# Reading a minibinder interface on an AraC/XylS-type protein

A tryptophan sits on a loop of our target, a bacterial protein with an AraC/XylS-type helix-turn-helix domain. Two acidic residues share its loop, and nearby helices offer leucine, alanine and threonine. Facing them are two helices of a 78-residue minibinder.

Target: MDGIAIGTDVVGEGKGAGRHPDSKLDGQAPTPTSGLPQARLQRVTQHIQSNLHRGLPLAELSAVVNMSPYHFARLFKRSTSVPPHRFVVRQRIDAAATLLTDPEWSIQAIAKAVGFRRASHFTNTFRRITGATPSVYRNRRRGK

Starting binder: MEELPPEKRRFFRFLDRYFRKALERAREIKATGKASEEEVRELKREIRQGLILMNILLEEGEQERYADYRRELEAFLQ

Folding the sequences together gives this model.
Amino acid sequence: MDGIAIGTDVVGEGKGAGRHPDSKLDGQAPTPTSGLPQARLQRVTQHIQSNLHRGLPLAELSAVVNMSPYHFARLFKRSTSVPPHRFVVRQRIDAAATLLTDPEWSIQAIAKAVGFRRASHFTNTFRRITGATPSVYRNRRRGK
Amino acid sequence: MEELPPEKRRFFRFLDRYFRKALERAREIKATGKASEEEVRELKREIRQGLILMNILLEEGEQERYADYRRELEAFLQ
Repeated sequence: MDGIAIGTDVVGEGKGAGRHPDSKLDGQAPTPTSGLPQARLQRVTQHIQSNLHRGLPLAELSAVVNMSPYHFARLFKRSTSVPPHRFVVRQRIDAAATLLTDPEWSIQAIAKAVGFRRASHFTNTFRRITGATPSVYRNRRRGK
Repeated sequence: MEELPPEKRRFFRFLDRYFRKALERAREIKATGKASEEEVRELKREIRQGLILMNILLEEGEQERYADYRRELEAFLQ
């Protein structure tokens, strides 16, 4: 487990017998057209935001709202427009950007605090999402 | 807090400054009514980020240091 992002495997299909004999689990789930009920969405979102510093596997998130991982991932995406692992990553990058305003924090300390195990992965992910490396981002905010 | 690890002291120092700044701005806006819609939205965004950072940097008991800040800042978010 890298611990950097959840959803190393967000795909719960592919159990060979996808139409399992236990059809109630698969066929009786709430319809995906409505997404997650508001209370469940709030609960899992708060859980993510309180635990960004560590790994958040899909199974843990789905258990917070008492759903199978597959159904949770689909409903979560309907509610938020992104799959759970991308939501977690975006939350981590937003938190990192806030910590970057304080020069006492090294880039490595920020990466660790927001749940990345490797600083290089943090730097690459931060650049992909924000358009700049953490160092460049920090310097541009100071100049602006 | 004389026995806290150095990194935990850094967390408190950061959050102290962060929340004090946010609270002063929120109080100023409430007292004067002078801020653009964009400025209010940006402050609310900053407040939410600070609350998230508090949750990931501090244990639940340590967060009690900011209970009054949290109460007032969450009221501003409404």

Every structure and every effect on binding here is computed, and none is measured. Each trial makes swaps in the binder and is compared with the working design, the best so far.

## 1. E3G/E46N

Would trading the starting binder for E3G/E46N improve our hold on the target? Yes, an improvement is predicted. Neither position, 3 in a binder loop or 46 in helix 2, holds a steady target contact before or after. Two negative charges go, but the contacts do not explain the gain. Both swaps enter the working design.

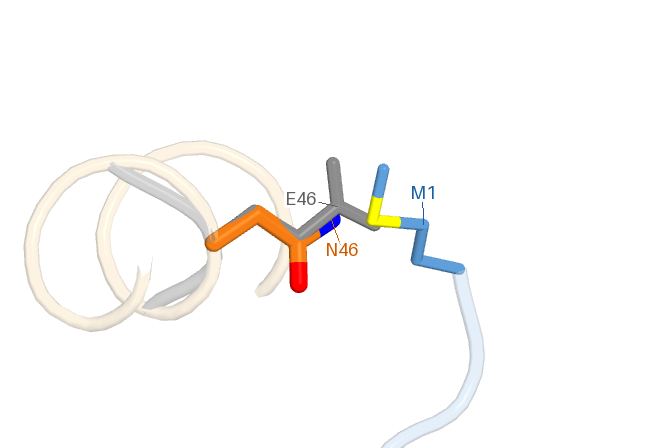
E46N near target Met1, with the old side chain gray, the new one orange and target residues blue. These views use one predicted model apiece and draw its polar contacts as dashes; the text follows the consensus of the predictions, so the two can differ.

## 2. R10V/F14L

What does R10V/F14L do to recognition of the target? Predicted recognition suffers badly. In binder helix 1, Arg10 rests against the target's Glu104 and Trp105, while Phe14 covers its Thr98, Leu99 and Asp102. The variant cannot be placed reliably. Smaller side chains plausibly leave this patch uncovered, though we cannot apportion the blame.

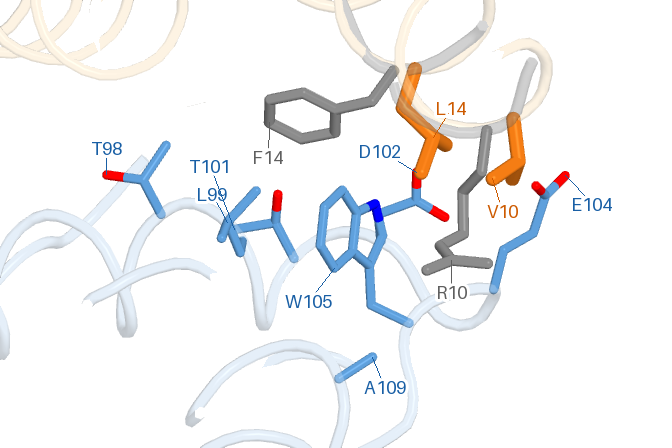
R10V/F14L laid onto the earlier pose, by target Thr98, Leu99, Asp102, Glu104 and Trp105.

## 3. E42K/L57S

Does E42K/L57S make the two surfaces fit better? No, modelled binding worsens sharply. Both swaps lie in binder helix 2, where Glu42 has no steady contact and Leu57 meets target Trp105. No trustworthy pose emerges. A small, polar serine seems a poor partner for that broad ring, but the charge reversal may contribute too.

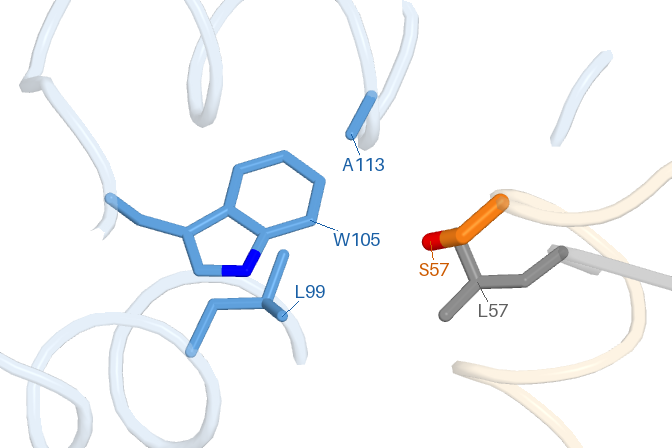
L57S with target Leu99, Trp105 and Ala113.

## 4. R17K

Would we expect R17K to raise or lower binding? Neither; predicted binding stays about level. Arg17, in binder helix 1, forms a salt bridge with target Asp102, whereas lysine only grazes it. Perhaps a positive charge nearby is enough. The working design keeps arginine.

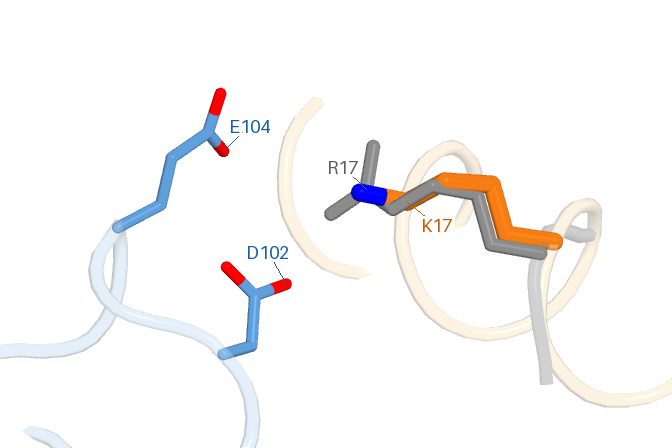
R17K with target Asp102 and Glu104.

## 5. Y18I/N46Q

Does Y18I/N46Q gain or lose affinity? Neither; computed affinity is about the same. Tyr18, in binder helix 1, leans on target Thr98; isoleucine loses that contact, and position 46 still has none. The pose shifts, and binder Gln49 now meets Thr98 and hydrogen-bonds to the backbone of target Ala95, possibly compensating. Neither swap is kept.

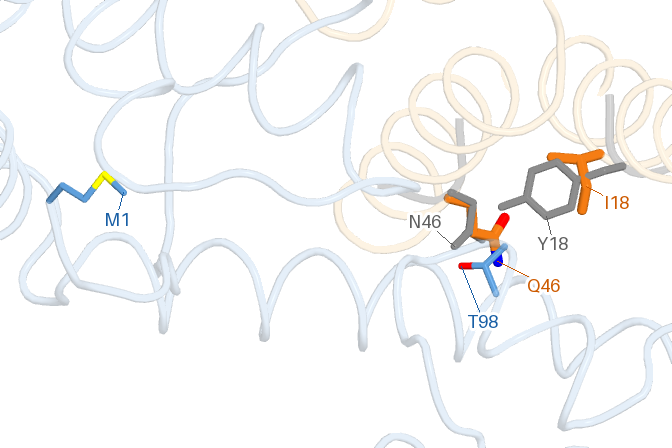
Y18I/N46Q with target Met1 and Thr98.

## 6. N46Q/I56V

Is N46Q/I56V likely to harm binding? Yes, the prediction is severe harm. Ile56, in binder helix 2, spans the target's Ser50, Leu52 and His53; valine, one carbon smaller, reaches only Leu52. Binder Asn55 gains a hydrogen bond to Ser50, without rescuing the design. Since Gln46 makes no steady contact and was tolerated in trial 5, suspicion falls on valine.

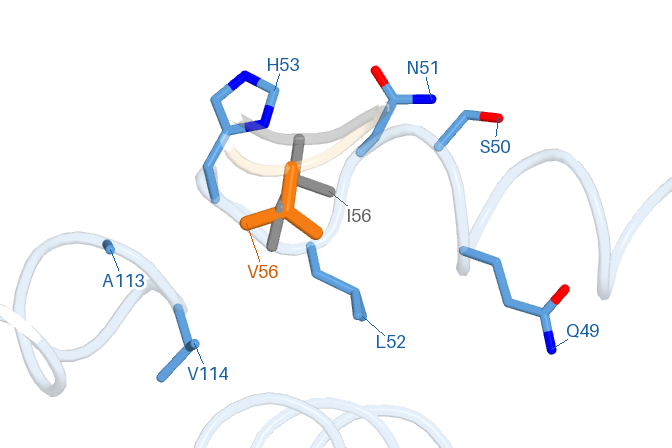
I56V among target Ser50, Leu52, His53 and their neighbours.

## 7. E42K/L53F

Would E42K/L53F serve us better than the working design? No, it is a large predicted setback. Leu53, in binder helix 2, sits on the target's Ala95, Thr98 and Leu99. Phenylalanine touches the same residues, binder Gln49 adds packing and a hydrogen bond to Thr98, and position 42 stays out of contact. These contacts do not explain the loss; the rigid ring may fit poorly, or Lys42 may act indirectly.

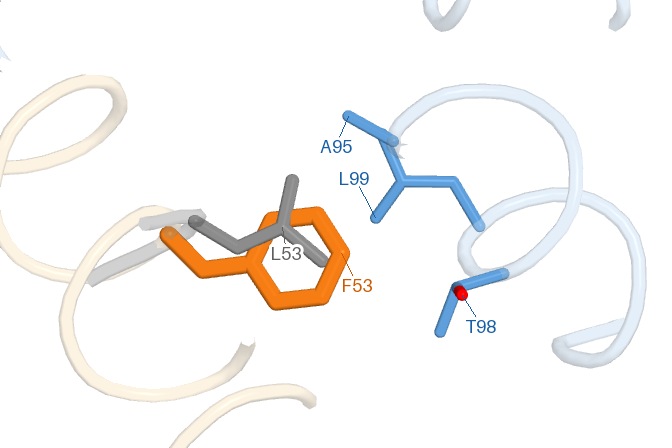
L53F against target Ala95, Thr98 and Leu99.

## 8. E42D/I52T

How does E42D/I52T affect recognition? It suffers greatly in the prediction. Binder position 42 makes no steady contact either way, and at 52, also in helix 2, both isoleucine and threonine lie against the target's Gln49. Threonine is smaller and more polar, so it may pack less well, but the unchanged contacts leave the cause open.

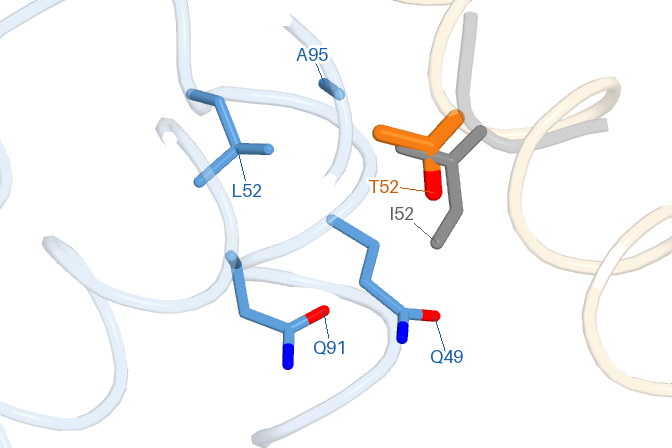
I52T with target Gln49, Leu52, Gln91 and Ala95.

## 9. R10Y/L53I

Does R10Y/L53I improve complementarity? No, computed binding is much worse. At binder position 10, tyrosine keeps target Glu104 but loses Trp105, along with the positive charge beside this acidic loop. Ile53 retains leucine's partners, although it branches closer to the backbone. Either change could be responsible.

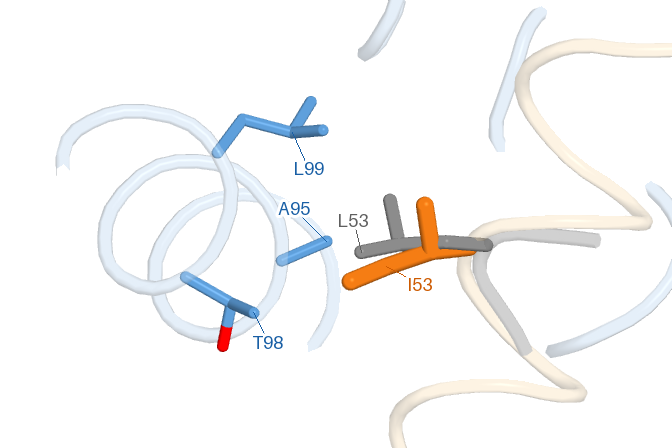
L53I against target Ala95, Thr98 and Leu99.

## 10. R10Q/Y18A

Should R10Q/Y18A raise or lower binding? Lower it considerably, by the prediction. Binder Gln10 still meets target Trp105 and hydrogen-bonds to the Glu104 backbone, while Ala18 loses target Thr98. Trial 5 also lost that Thr98 contact, at no evident cost, so the missing charge at 10 is a suspect. Alanine's small size could matter as well.

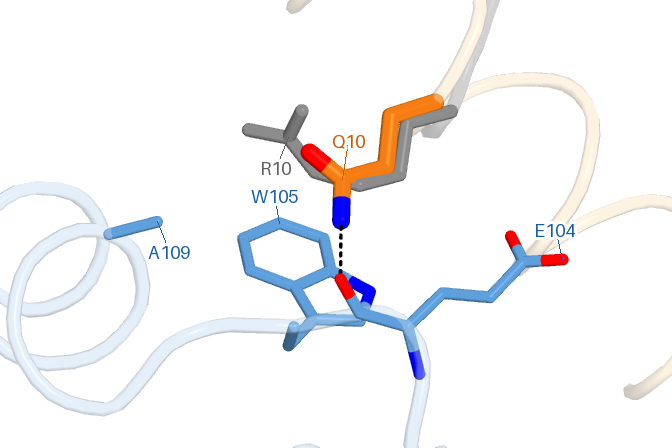
R10Q with target Glu104, Trp105 and Ala109.

## 11. F14Y/N46Q

Does F14Y/N46Q gain affinity or lose it? It loses a great deal of predicted affinity. The binder no longer settles into a dependable pose. Given the earlier tolerance of Gln46, Tyr14 is the likelier cause: where phenylalanine covers target Thr98, Leu99 and Asp102, an added hydroxyl may lack room or a partner.

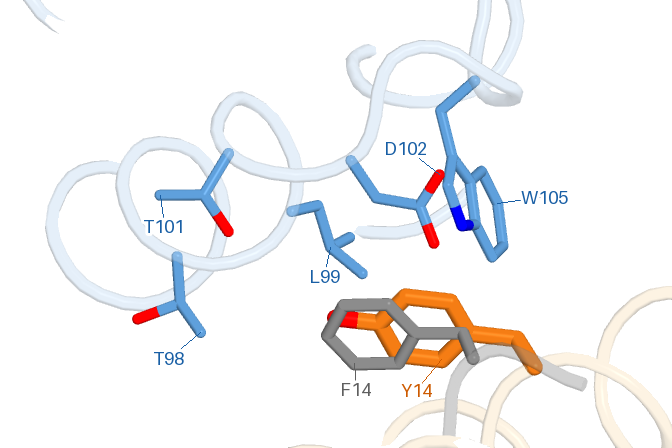
F14Y with target Thr98, Leu99, Thr101, Asp102 and Trp105.

## 12. I56W

Is I56W likely to be harmful? Yes, it is predicted to be very harmful. The binder's new tryptophan keeps target Leu52 and reaches Ala95 and Val114, but gives up Ser50 and His53. Valine lost those same partners, suggesting that this spot needs isoleucine's particular size and shape.

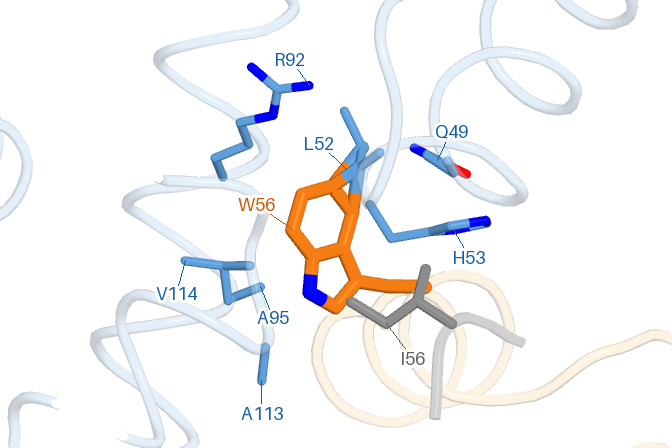
I56W among target Leu52, His53, Ala95, Val114 and their neighbours.

## 13. I52M/L53F

Would switching to I52M/L53F be a step forward? No, the modelled setback is large. Binder Met52 still meets target Gln49, and Phe53 still meets target Ala95, Thr98 and Leu99. The binder's own Gln49 again gains packing and a hydrogen bond to Thr98, while its Tyr18 loses that residue. Phe53 has now fared badly with two different companions, which implicates it without isolating it.

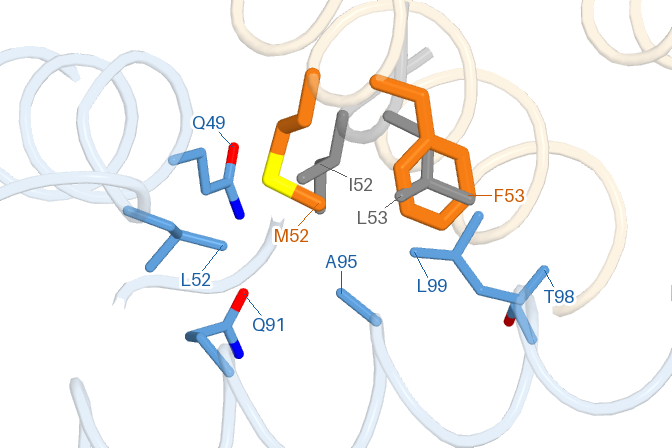
I52M/L53F with target Gln49, Ala95, Thr98 and Leu99.

## 14. L57V

What happens to recognition with L57V? Predicted recognition falls steeply. With binder Leu57 shortened, no convincing pose remains. Valine is still hydrophobic, so greasiness alone seems insufficient; reaching target Trp105 probably takes leucine's length, which serine also lacked.

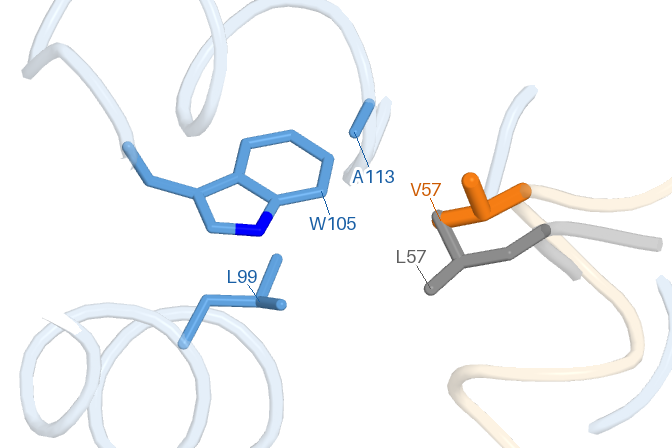
L57V with target Leu99, Trp105 and Ala113.

## 15. R17L

Does R17L give a better-matched interface? No, binding is predicted to worsen greatly. The binder loses its salt bridge to target Asp102, and leucine makes no steady contact in its place. Set beside the tolerated lysine, this suggests that position 17 needs a long, positive side chain.

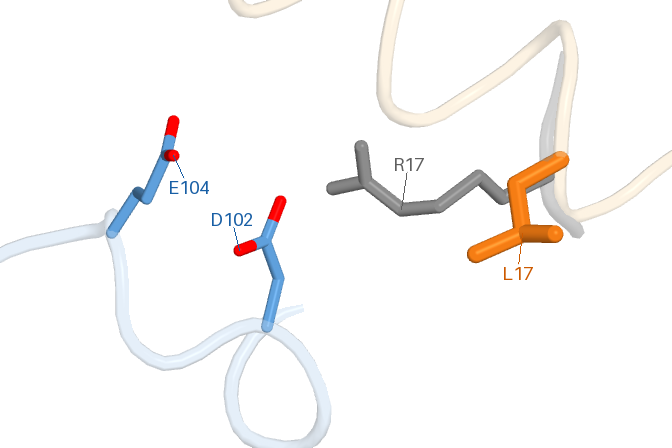
R17L with target Asp102 and Glu104.

## 16. R45Y

Would R45Y be expected to raise or lower binding? Raise it, according to the prediction. Arg45, in binder helix 2, has no steady contact; tyrosine brushes target Asp94, and binder Gln49 gains packing against target Thr98. The ring may extend the interface's edge and help seat that helix. R45Y joins the working design.

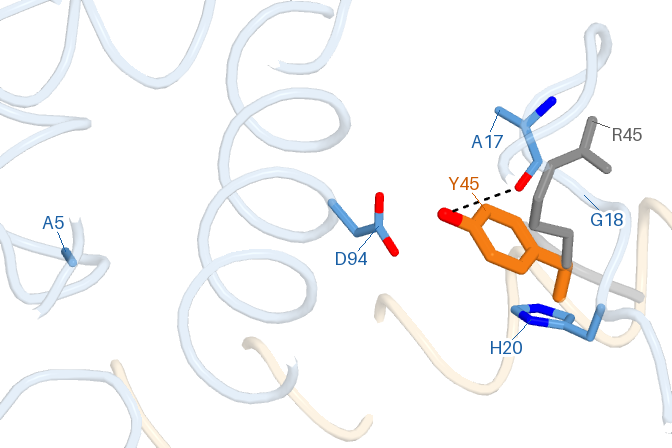
R45Y with target Ala5, Ala17, Gly18, His20 and Asp94.

## 17. F11N/Y18H

Does F11N/Y18H gain or lose affinity? It gains predicted affinity. In binder helix 1, Asn11 meets target Trp105 as phenylalanine did, while His18 only skims target Thr98. Binder Phe14 picks up contact with Thr98, and binder Gln49 hydrogen-bonds to the target's Ala95 backbone. Smaller side chains may let the helices settle, but neither swap can take sole credit. Both are kept.

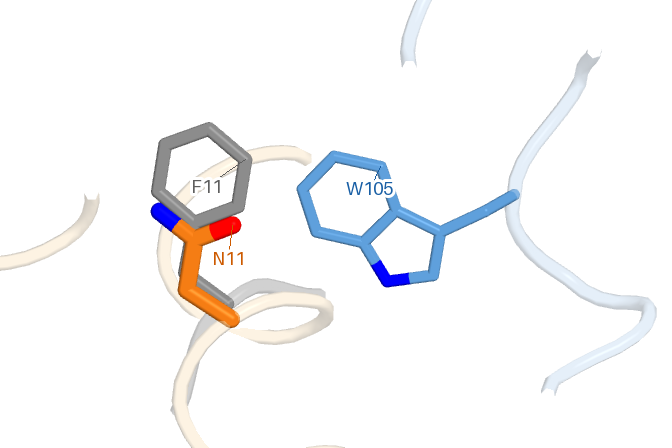
F11N beside target Trp105.

## What the target asks of a binder

The best design comes from trial 17 and carries E3G/F11N/Y18H/R45Y/E46N. Its predicted binding is far better than the start's, and its interface is modelled with confidence.

Final binder: MEGLPPEKRRNFRFLDRHFRKALERAREIKATGKASEEEVRELKYNIRQGLILMNILLEEGEQERYADYRRELEAFLQ

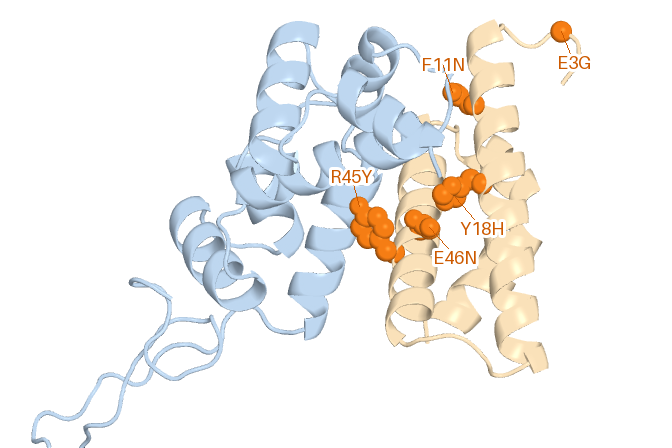
The final complex, with the target pale blue, the binder pale orange and side chains that differ from the start as orange spheres.

The predictions favor a closely fitted hydrophobic centre: binder Phe14 and Leu53 over target Thr98 and Leu99, Ile56 across target Ser50, Leu52 and His53, Leu57 against target Trp105, and Ile52 beside target Gln49. The evidence is cleanest at 56 and 57, where single swaps were tried.

Along the target's acidic loop, they favor positive side chains: arginine or lysine at binder position 17 for Asp102, and probably Arg10 for Glu104 and Trp105. Binder Arg13 forms a salt bridge with Glu104, though it was never varied. At the edges, they favor binder Tyr45 against target Asp94, with binder Gln49 bonded to the target's Ala95 backbone, and they accept smaller, polar residues at binder positions 11 and 18.

What the predictions advise against is shortening Leu57, removing the charge at 17, or resizing the central side chains, even conservatively.